# A minibinder against the SWIB/MDM2 domain of SMARCD1

The binder covers a mostly helical surface of the target, where aromatic and aliphatic side chains are bordered by polar and charged ones. The target is the SWIB/MDM2 domain of human SMARCD1 (SWI/SNF-related matrix-associated actin-dependent regulator of chromatin subfamily D member 1), and the 67-residue minibinder meets it with two helices.

Target sequence: YQPPQFKLDPRLARLLGIHTQTRPVIIQALWQYIKTHKLQDPHEREFVICDKYLQQIFESQRMKFSEIPQRLHALLMP

Starting design: MSEKERRIAELRKSISLDLFLLGVFIKLFKKVLKKKGASKELIREYRDFVVYSAKVVERLVEELEAQ

The predicted pose of the binder on its target:
């Protein structure tokens, strides 16, 4: 079994440095970005406080980690 | 605090953060399994999120053990 790969929205691809990957790898790359830039809300750990770039890509100032798979769907192309 | 001790502390913190993410995916997978009419493809996809996230934790633990 080979999991399906998706092409990323150009803005997200530029941010993460990847262009085509499986969804788990894409989510982990996004999580690594969030960790590196310390974007997790220290008081409400389930939330990401979006920086300038994530706000433009996800069109939100904050989002839950649990919402990321759904939000990613619109940014991925088969 | 030595460089080795600092690295161990950083790894323990990173493991804790990735365990949080794994917990998020476990909860999402449980929701998918309870959903009526969830396709086999959807179930597999959320399983893959859990499995890959666990592999990241495994790699971090291996790095910690190598210190």
């Amino acid at each position: 079994y080979q999991p399906p790969q998706f092409k990323l929205d150009p803005r997200l691809a530029r941010l993460l440095g990847i262009h085509t990957q499986t969804r788990p790898v894409i989510i982990q790359a996004l999580w690594q970005y969030i960790k590196t830039h310390k974007l997790q809300d220290p008081h409400e750990r389930e939330f990401v406080i979006c920086d300038k770039y994530l706000q433009q890509i996800f069109e939100s100032q904050r989002m839950k980690f649990s919402e990321i798979p759904q939000r990613l769907h619109a940014l991925l192309m088969p | 605090m030595s460089e080795k001790e600092r690295r161990i502390a950083e790894l323990r913190k990173s493991i804790s953060l990735d365990l949080f993410l794994l917990g998020v995916f476990i909860k999402l997978f449980k929701k998918v399994l309870k959903k009526k009419g969830a396709s086999k493809e959807l179930i597999r996809e959320y399983r893959d999120f859990v499995v890959y996230s666990a592999k990241v934790v495994e790699r971090l633990v291996e790095e910690l053990e190598a210190q």

All structures and binding outcomes here are computed, not measured. Substitutions are always in the binder, and each mutant is built from, and compared with, the best design so far.

## The contact faces of the two helices

Val24→Leu lengthens a helix 1 side chain that rests against target Phe65 and Ser66. The substitution weakens predicted binding. Leucine keeps both partners, while binder Tyr46 loses target Pro69. The extra bulk may disturb how the helices settle, and the starting design stays in place.

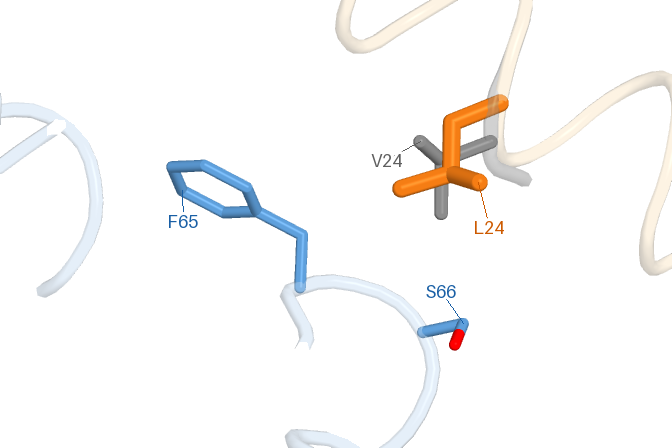
Val24→Leu beside target Phe65 and Ser66, with the old side chain gray, the new one orange and target residues blue. The close-ups each come from a single predicted structure, whose polar contacts are dashed; the text goes by what most predictions agree on, which may be fewer bonds.

Phe20→Ser/Tyr52→Asn replaces two rings: Phe20 on helix 1 lies against target Arg45, Glu46 and Phe65, and Tyr52 on helix 2 covers target Pro24, Val25 and Gln28. For this mutant, modelled association is strongly disfavored relative to the best design so far. No reliable bound structure emerges. Small polar groups probably cannot replace so much buried surface, though the two losses cannot be separated.

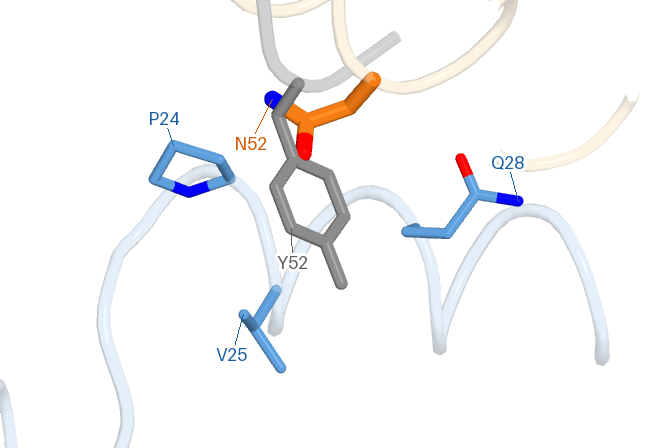
Tyr52→Asn with target Pro24, Val25 and Gln28.

Tyr52→His changes only the ring over target Pro24, Val25 and Gln28. Its predicted effect on binding is neutral, and it is not adopted. Histidine still meets target Pro24 and Gln28, suggesting that the third contact is dispensable. Binder Tyr46 again leaves target Pro69, so that loss alone is unlikely to explain the Val24→Leu result.

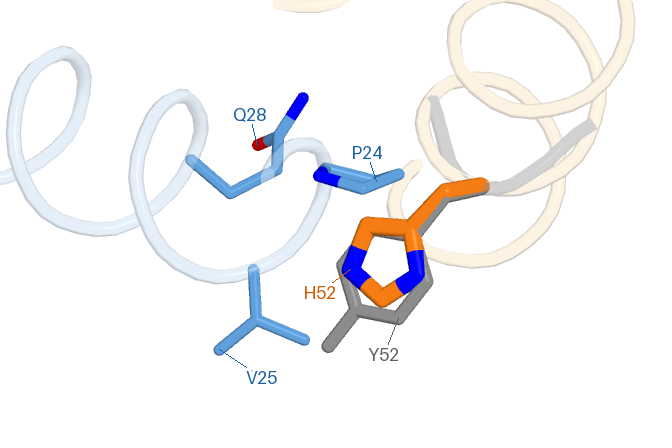
Tyr52→His with target Pro24, Val25 and Gln28.

Val24→Leu/Glu45→Tyr/Tyr52→Leu revisits the valine at target Phe65 and Ser66 and the tyrosine over target Pro24, and removes a helix 2 salt bridge to target Arg23. Following these substitutions, computed binding is essentially unaltered, and none is kept. The binder shifts: its Tyr45 lies against target Arg23, Pro69 and His73 and hydrogen-bonds to the backbone of the last two. Binder Leu24 adds target Glu46, and Leu52 meets target Pro24, Ile27 and Gln28. These gains may be offset in helix 1, where Phe20 loses target Phe65 and Leu21 loses target Trp31.

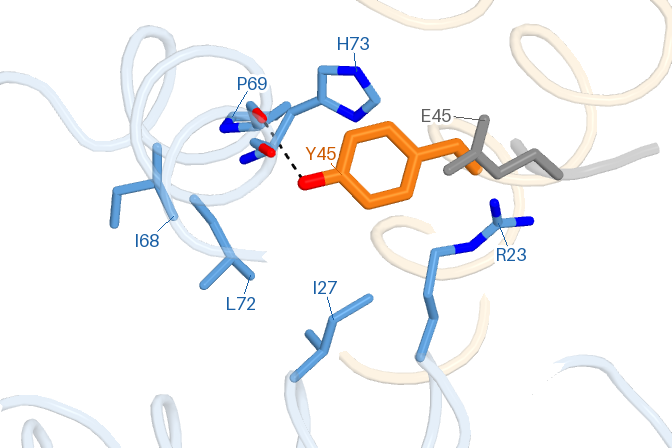
Glu45→Tyr among target Arg23, Ile27, Ile68, Pro69, Leu72 and His73.

Phe25→Met puts a flexible chain in place of a helix 1 ring that touches target Ile27. It leaves predicted binding about unchanged and is not carried forward. Methionine reaches both Ile27 and Trp31 of the target, so this position seems not to require an aromatic ring.

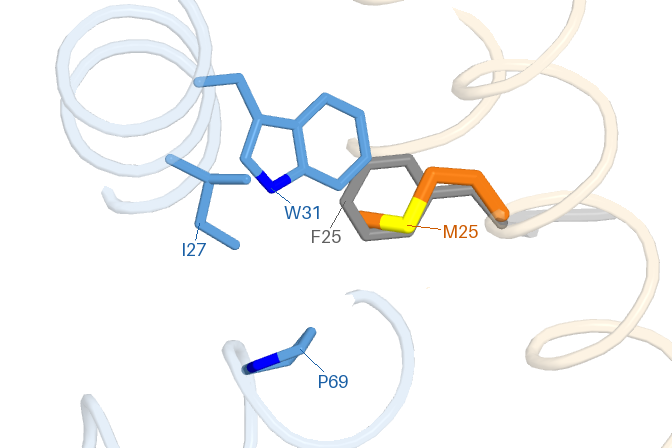
Phe25→Met with target Ile27, Trp31 and Pro69.

In Phe25→Val/Arg44→Val/Ser53→Thr, the old residues respectively touch target Ile27, touch target Tyr1 and hydrogen-bond to target Gln28. Predicted association is on par with the best design so far, which stands. Val25 meets target Trp31 instead, Val44 keeps its partner, and Thr53 adds packing to its hydrogen bond. Contacts elsewhere are both gained and lost, and may roughly cancel.

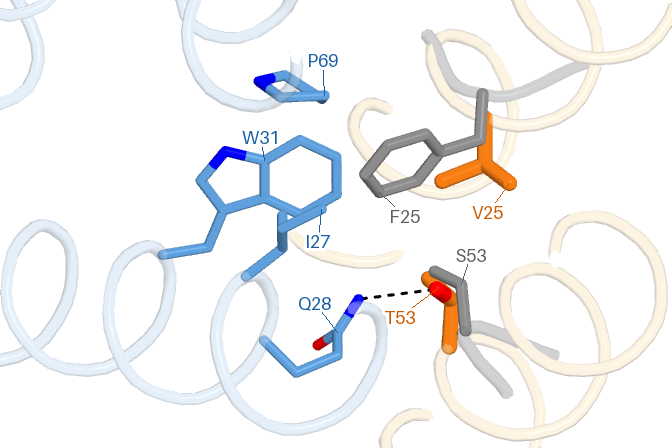
Phe25→Val/Ser53→Thr with target Ile27, Gln28, Trp31 and Pro69.

## Around target Trp31 and Lys35

Asp18→Tyr/Arg44→Phe exchanges two charges for rings. Asp18 on helix 1 hydrogen-bonds to target Trp31 and forms a salt bridge with target Lys35, while Arg44 on helix 2 touches target Tyr1. The computed effect on binding is severely detrimental, and the binder cannot be placed with confidence. Since position 44 accepts valine in the previous mutant, loss of the aspartate's polar bonds is a plausible cause, although the bulk of either ring could also matter.

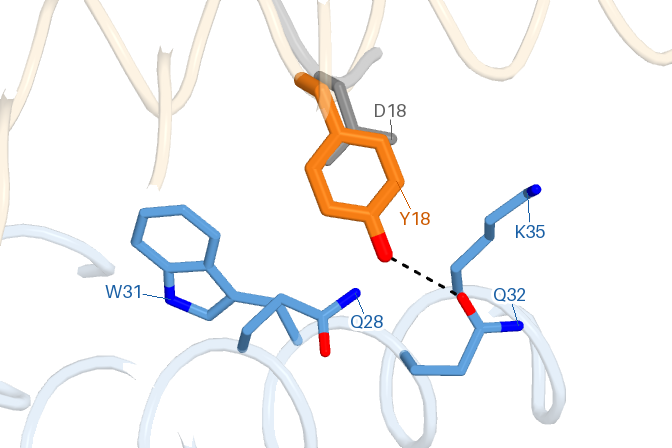
Asp18→Tyr with target Gln28, Trp31, Gln32 and Lys35.

Leu17→Trp/Leu21→Tyr/Phe49→Ser enlarges two helix 1 leucines that touch target Trp31, the first also touching target Lys35. It also removes a helix 2 ring set among target Arg23, Pro24, Ile27 and Pro69. Following these substitutions, predicted binding is reduced. Trp17 meets target Lys35 and Gln40, and Tyr21 contacts target Trp31 and Phe65, with a hydrogen bond to the tryptophan's backbone. Ser49 only grazes target Pro24 and Ile27, and the space it leaves may outweigh the new contacts.

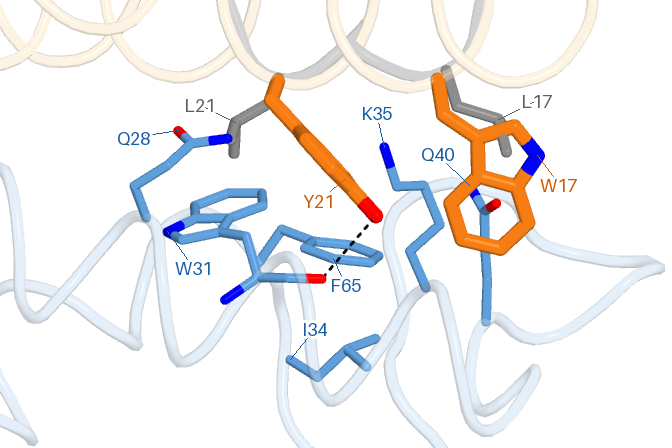
Leu17→Trp/Leu21→Tyr with target Gln28, Trp31, Ile34, Lys35, Gln40 and Phe65.

In Ser14→Gln/Phe20→Gln/Arg47→Leu, the old serine hydrogen-bonds to target Lys35, the phenylalanine covers target Arg45, Glu46 and Phe65, and the arginine just brushes target Tyr1. Modelled association is heavily disfavored against the best design so far, with no dependable binding geometry. As with Phe20→Ser, a polar residue replaces the ring, which points to position 20, though neither mutant isolates it.

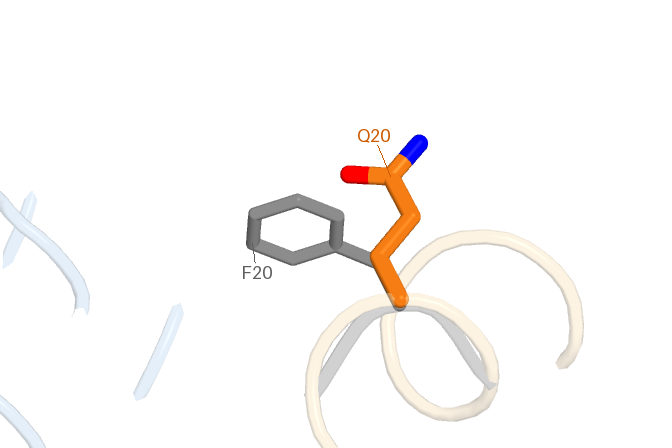
Phe20→Gln, with the earlier binder superimposed on the new pose.

Phe20→Trp/Tyr52→His enlarges the ring against target Arg45, Glu46 and Phe65 and shrinks the one over target Pro24, Val25 and Gln28. The predicted effect on binding is favorable, and this becomes the best design so far. Trp20 keeps all three partners and adds target Trp31, while His52 touches target Pro24 and Gln28. Because Tyr52→His alone is neutral, the gain probably comes from the indole, which can bury more of the target's aromatic patch.

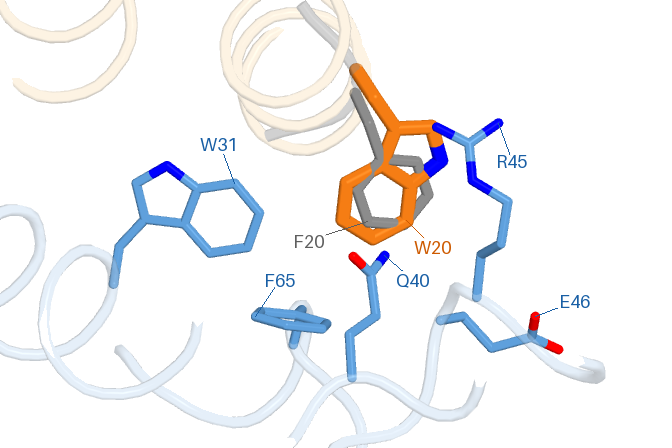
Phe20→Trp with target Trp31, Gln40, Arg45, Glu46 and Phe65.

## Across the nonpolar center and its rim

Leu17→His/Asp18→Asn/Phe49→Tyr is made with Trp20 and His52 in place. Here Leu17 and Asp18 both engage target Trp31 and Lys35, the aspartate also bonds to target Gln28, and Phe49 sits among target Arg23, Pro24, Ile27 and Pro69. Following the substitutions, expected binding is about the same, and they are not kept. Tyr49 retains all four partners, His17 keeps only target Lys35, and Asn18 only target Gln28. The salt bridge therefore seems dispensable here, perhaps compensated by new contacts such as binder Leu21 against target Phe65.

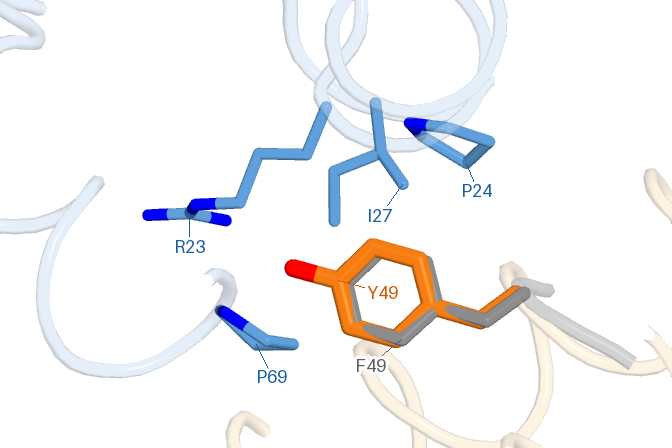
Phe49→Tyr with target Arg23, Pro24, Ile27 and Pro69.

Trp20→Ile/Phe49→Tyr pairs the same helix 2 change with replacement of the indole that spans target Trp31, Arg45, Glu46 and Phe65. The pair weakens predicted binding. Tyr49 again keeps its four partners, but Ile20 reaches only target Arg45. Hydrophobicity alone appears insufficient at position 20, where a broad ring covers much more surface.

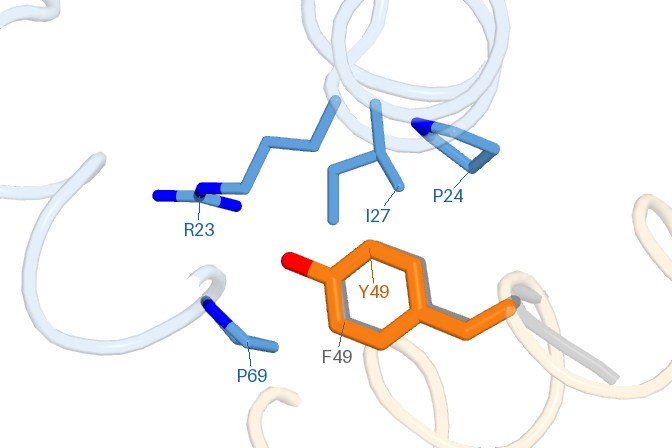
Target Arg23, Pro24, Ile27 and Pro69 around the binder's Phe49→Tyr.

In Leu17→Met/Leu28→Trp/Asp48→Ile, the first leucine touches target Trp31 and Lys35, the second, further along helix 1, touches target Ser66, and the helix 2 aspartate hydrogen-bonds to target Tyr1. Computed association is strongly disfavored relative to the best design so far. The binder moves, bringing Met17 to target Lys35, Gln40 and Phe65, Trp28 to target Pro69, and Ile48 to target Pro3 and Pro24. Binder Asp18 and Trp20 both lose target Trp31. That displacement may explain the penalty, but it cannot be assigned to one substitution.

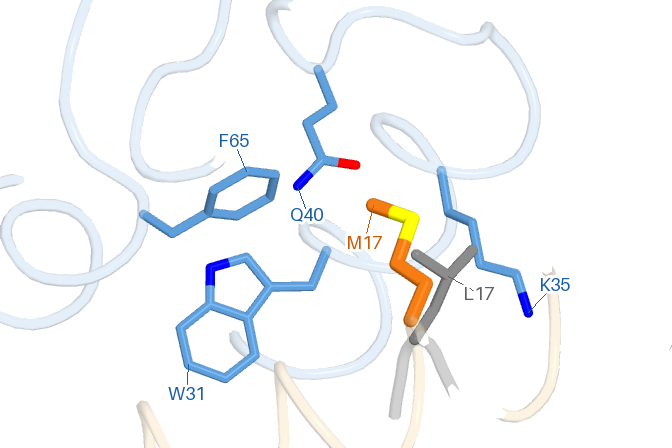
Leu17→Met with target Trp31, Lys35, Gln40 and Phe65.

Ser14→Leu/Ser16→Glu/Phe49→Tyr changes two helix 1 serines, the first hydrogen-bonded to target Lys35 and the second without a lasting partner, along with the ring beside target Ile27 and Pro69. The effect on modelled binding is favorable, and all three are carried forward. Glu16 forms a salt bridge with target Arg45, Leu14 scarcely reaches target Lys35, and Tyr49 keeps the same neighbors. The new charge pair is a plausible source of the gain, although it is never tested alone.

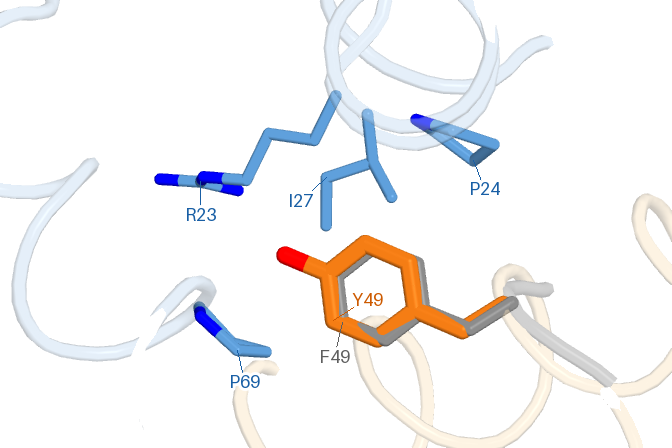
Phe49→Tyr beside target Arg23, Pro24, Ile27 and Pro69.

Leu21→Phe introduces a ring where the leucine touches only target Trp31. Following this substitution, predicted binding is slightly enhanced, and it is kept. Phe21 spans target Ile27, Trp31 and Phe65, probably filling the nonpolar center more completely. Binder Val24 and Leu28 regain target Phe65 and Pro69 respectively, while binder Leu17 loses target Lys35.

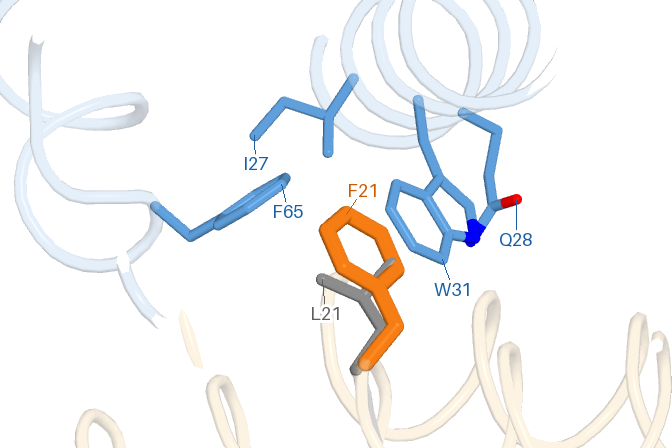
Leu21→Phe with target Ile27, Gln28, Trp31 and Phe65.

## The edge at target Arg23 and His73

Glu45→Thr/Tyr46→Gln alters two neighbors on helix 2. Glu45 lies along target Arg23, forms a salt bridge with it and hydrogen-bonds to target His73, while Tyr46 rests on target Pro69. The pair greatly weakens predicted binding, leaving no trustworthy model of the complex. Tyrosine at position 45 is tolerated in an earlier mutant, so the cause may be less the missing charge than the loss of two side chains able to hold this edge.

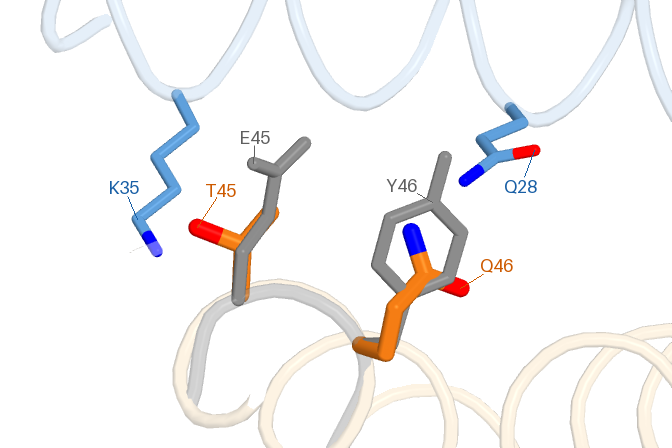
Glu45→Thr/Tyr46→Gln, with the earlier binder superimposed on the new pose and target Gln28 and Lys35 drawn.

## The whole interface

The best design overall carries Ser14→Leu/Ser16→Glu/Phe20→Trp/Leu21→Phe/Phe49→Tyr/Tyr52→His. It is predicted to bind far better than the starting design, and its interface is modelled with confidence.

Final design: MSEKERRIAELRKLIELDLWFLGVFIKLFKKVLKKKGASKELIREYRDYVVHSAKVVERLVEELEAQ

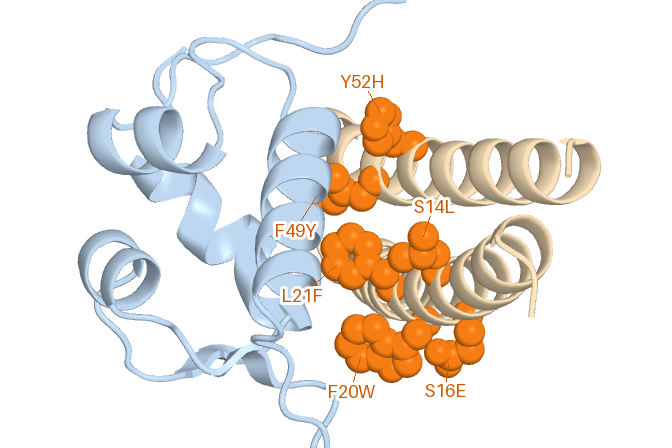
The final complex, with the target pale blue, the binder pale orange and side chains that differ from the start as orange spheres.

The predictions favor a binder that covers target Trp31 and Phe65 with aromatic side chains from helix 1: tryptophan at position 20 and, by a smaller margin, phenylalanine at 21. On helix 2 they favor keeping phenylalanine or tyrosine at 49, against target Arg23, Pro24, Ile27 and Pro69. Around this center, the favored design pairs binder Glu16, Asp18 and Glu45 with target Arg45, Lys35 and Arg23 respectively, though none of these salt bridges is shown to be essential alone. Binder positions 25 and 52 are more permissive, accepting methionine and histidine respectively.

The predictions disfavor leucine in place of valine at 24 as a lone change. From combined mutants, where blame is less certain, they also argue against a polar or aliphatic residue at 20, serine at 49, rings at both 18 and 44, and smaller polar residues at both 45 and 46. New contacts at the margins appear to be a poor trade when they pull binder Asp18 and Trp20 away from target Trp31.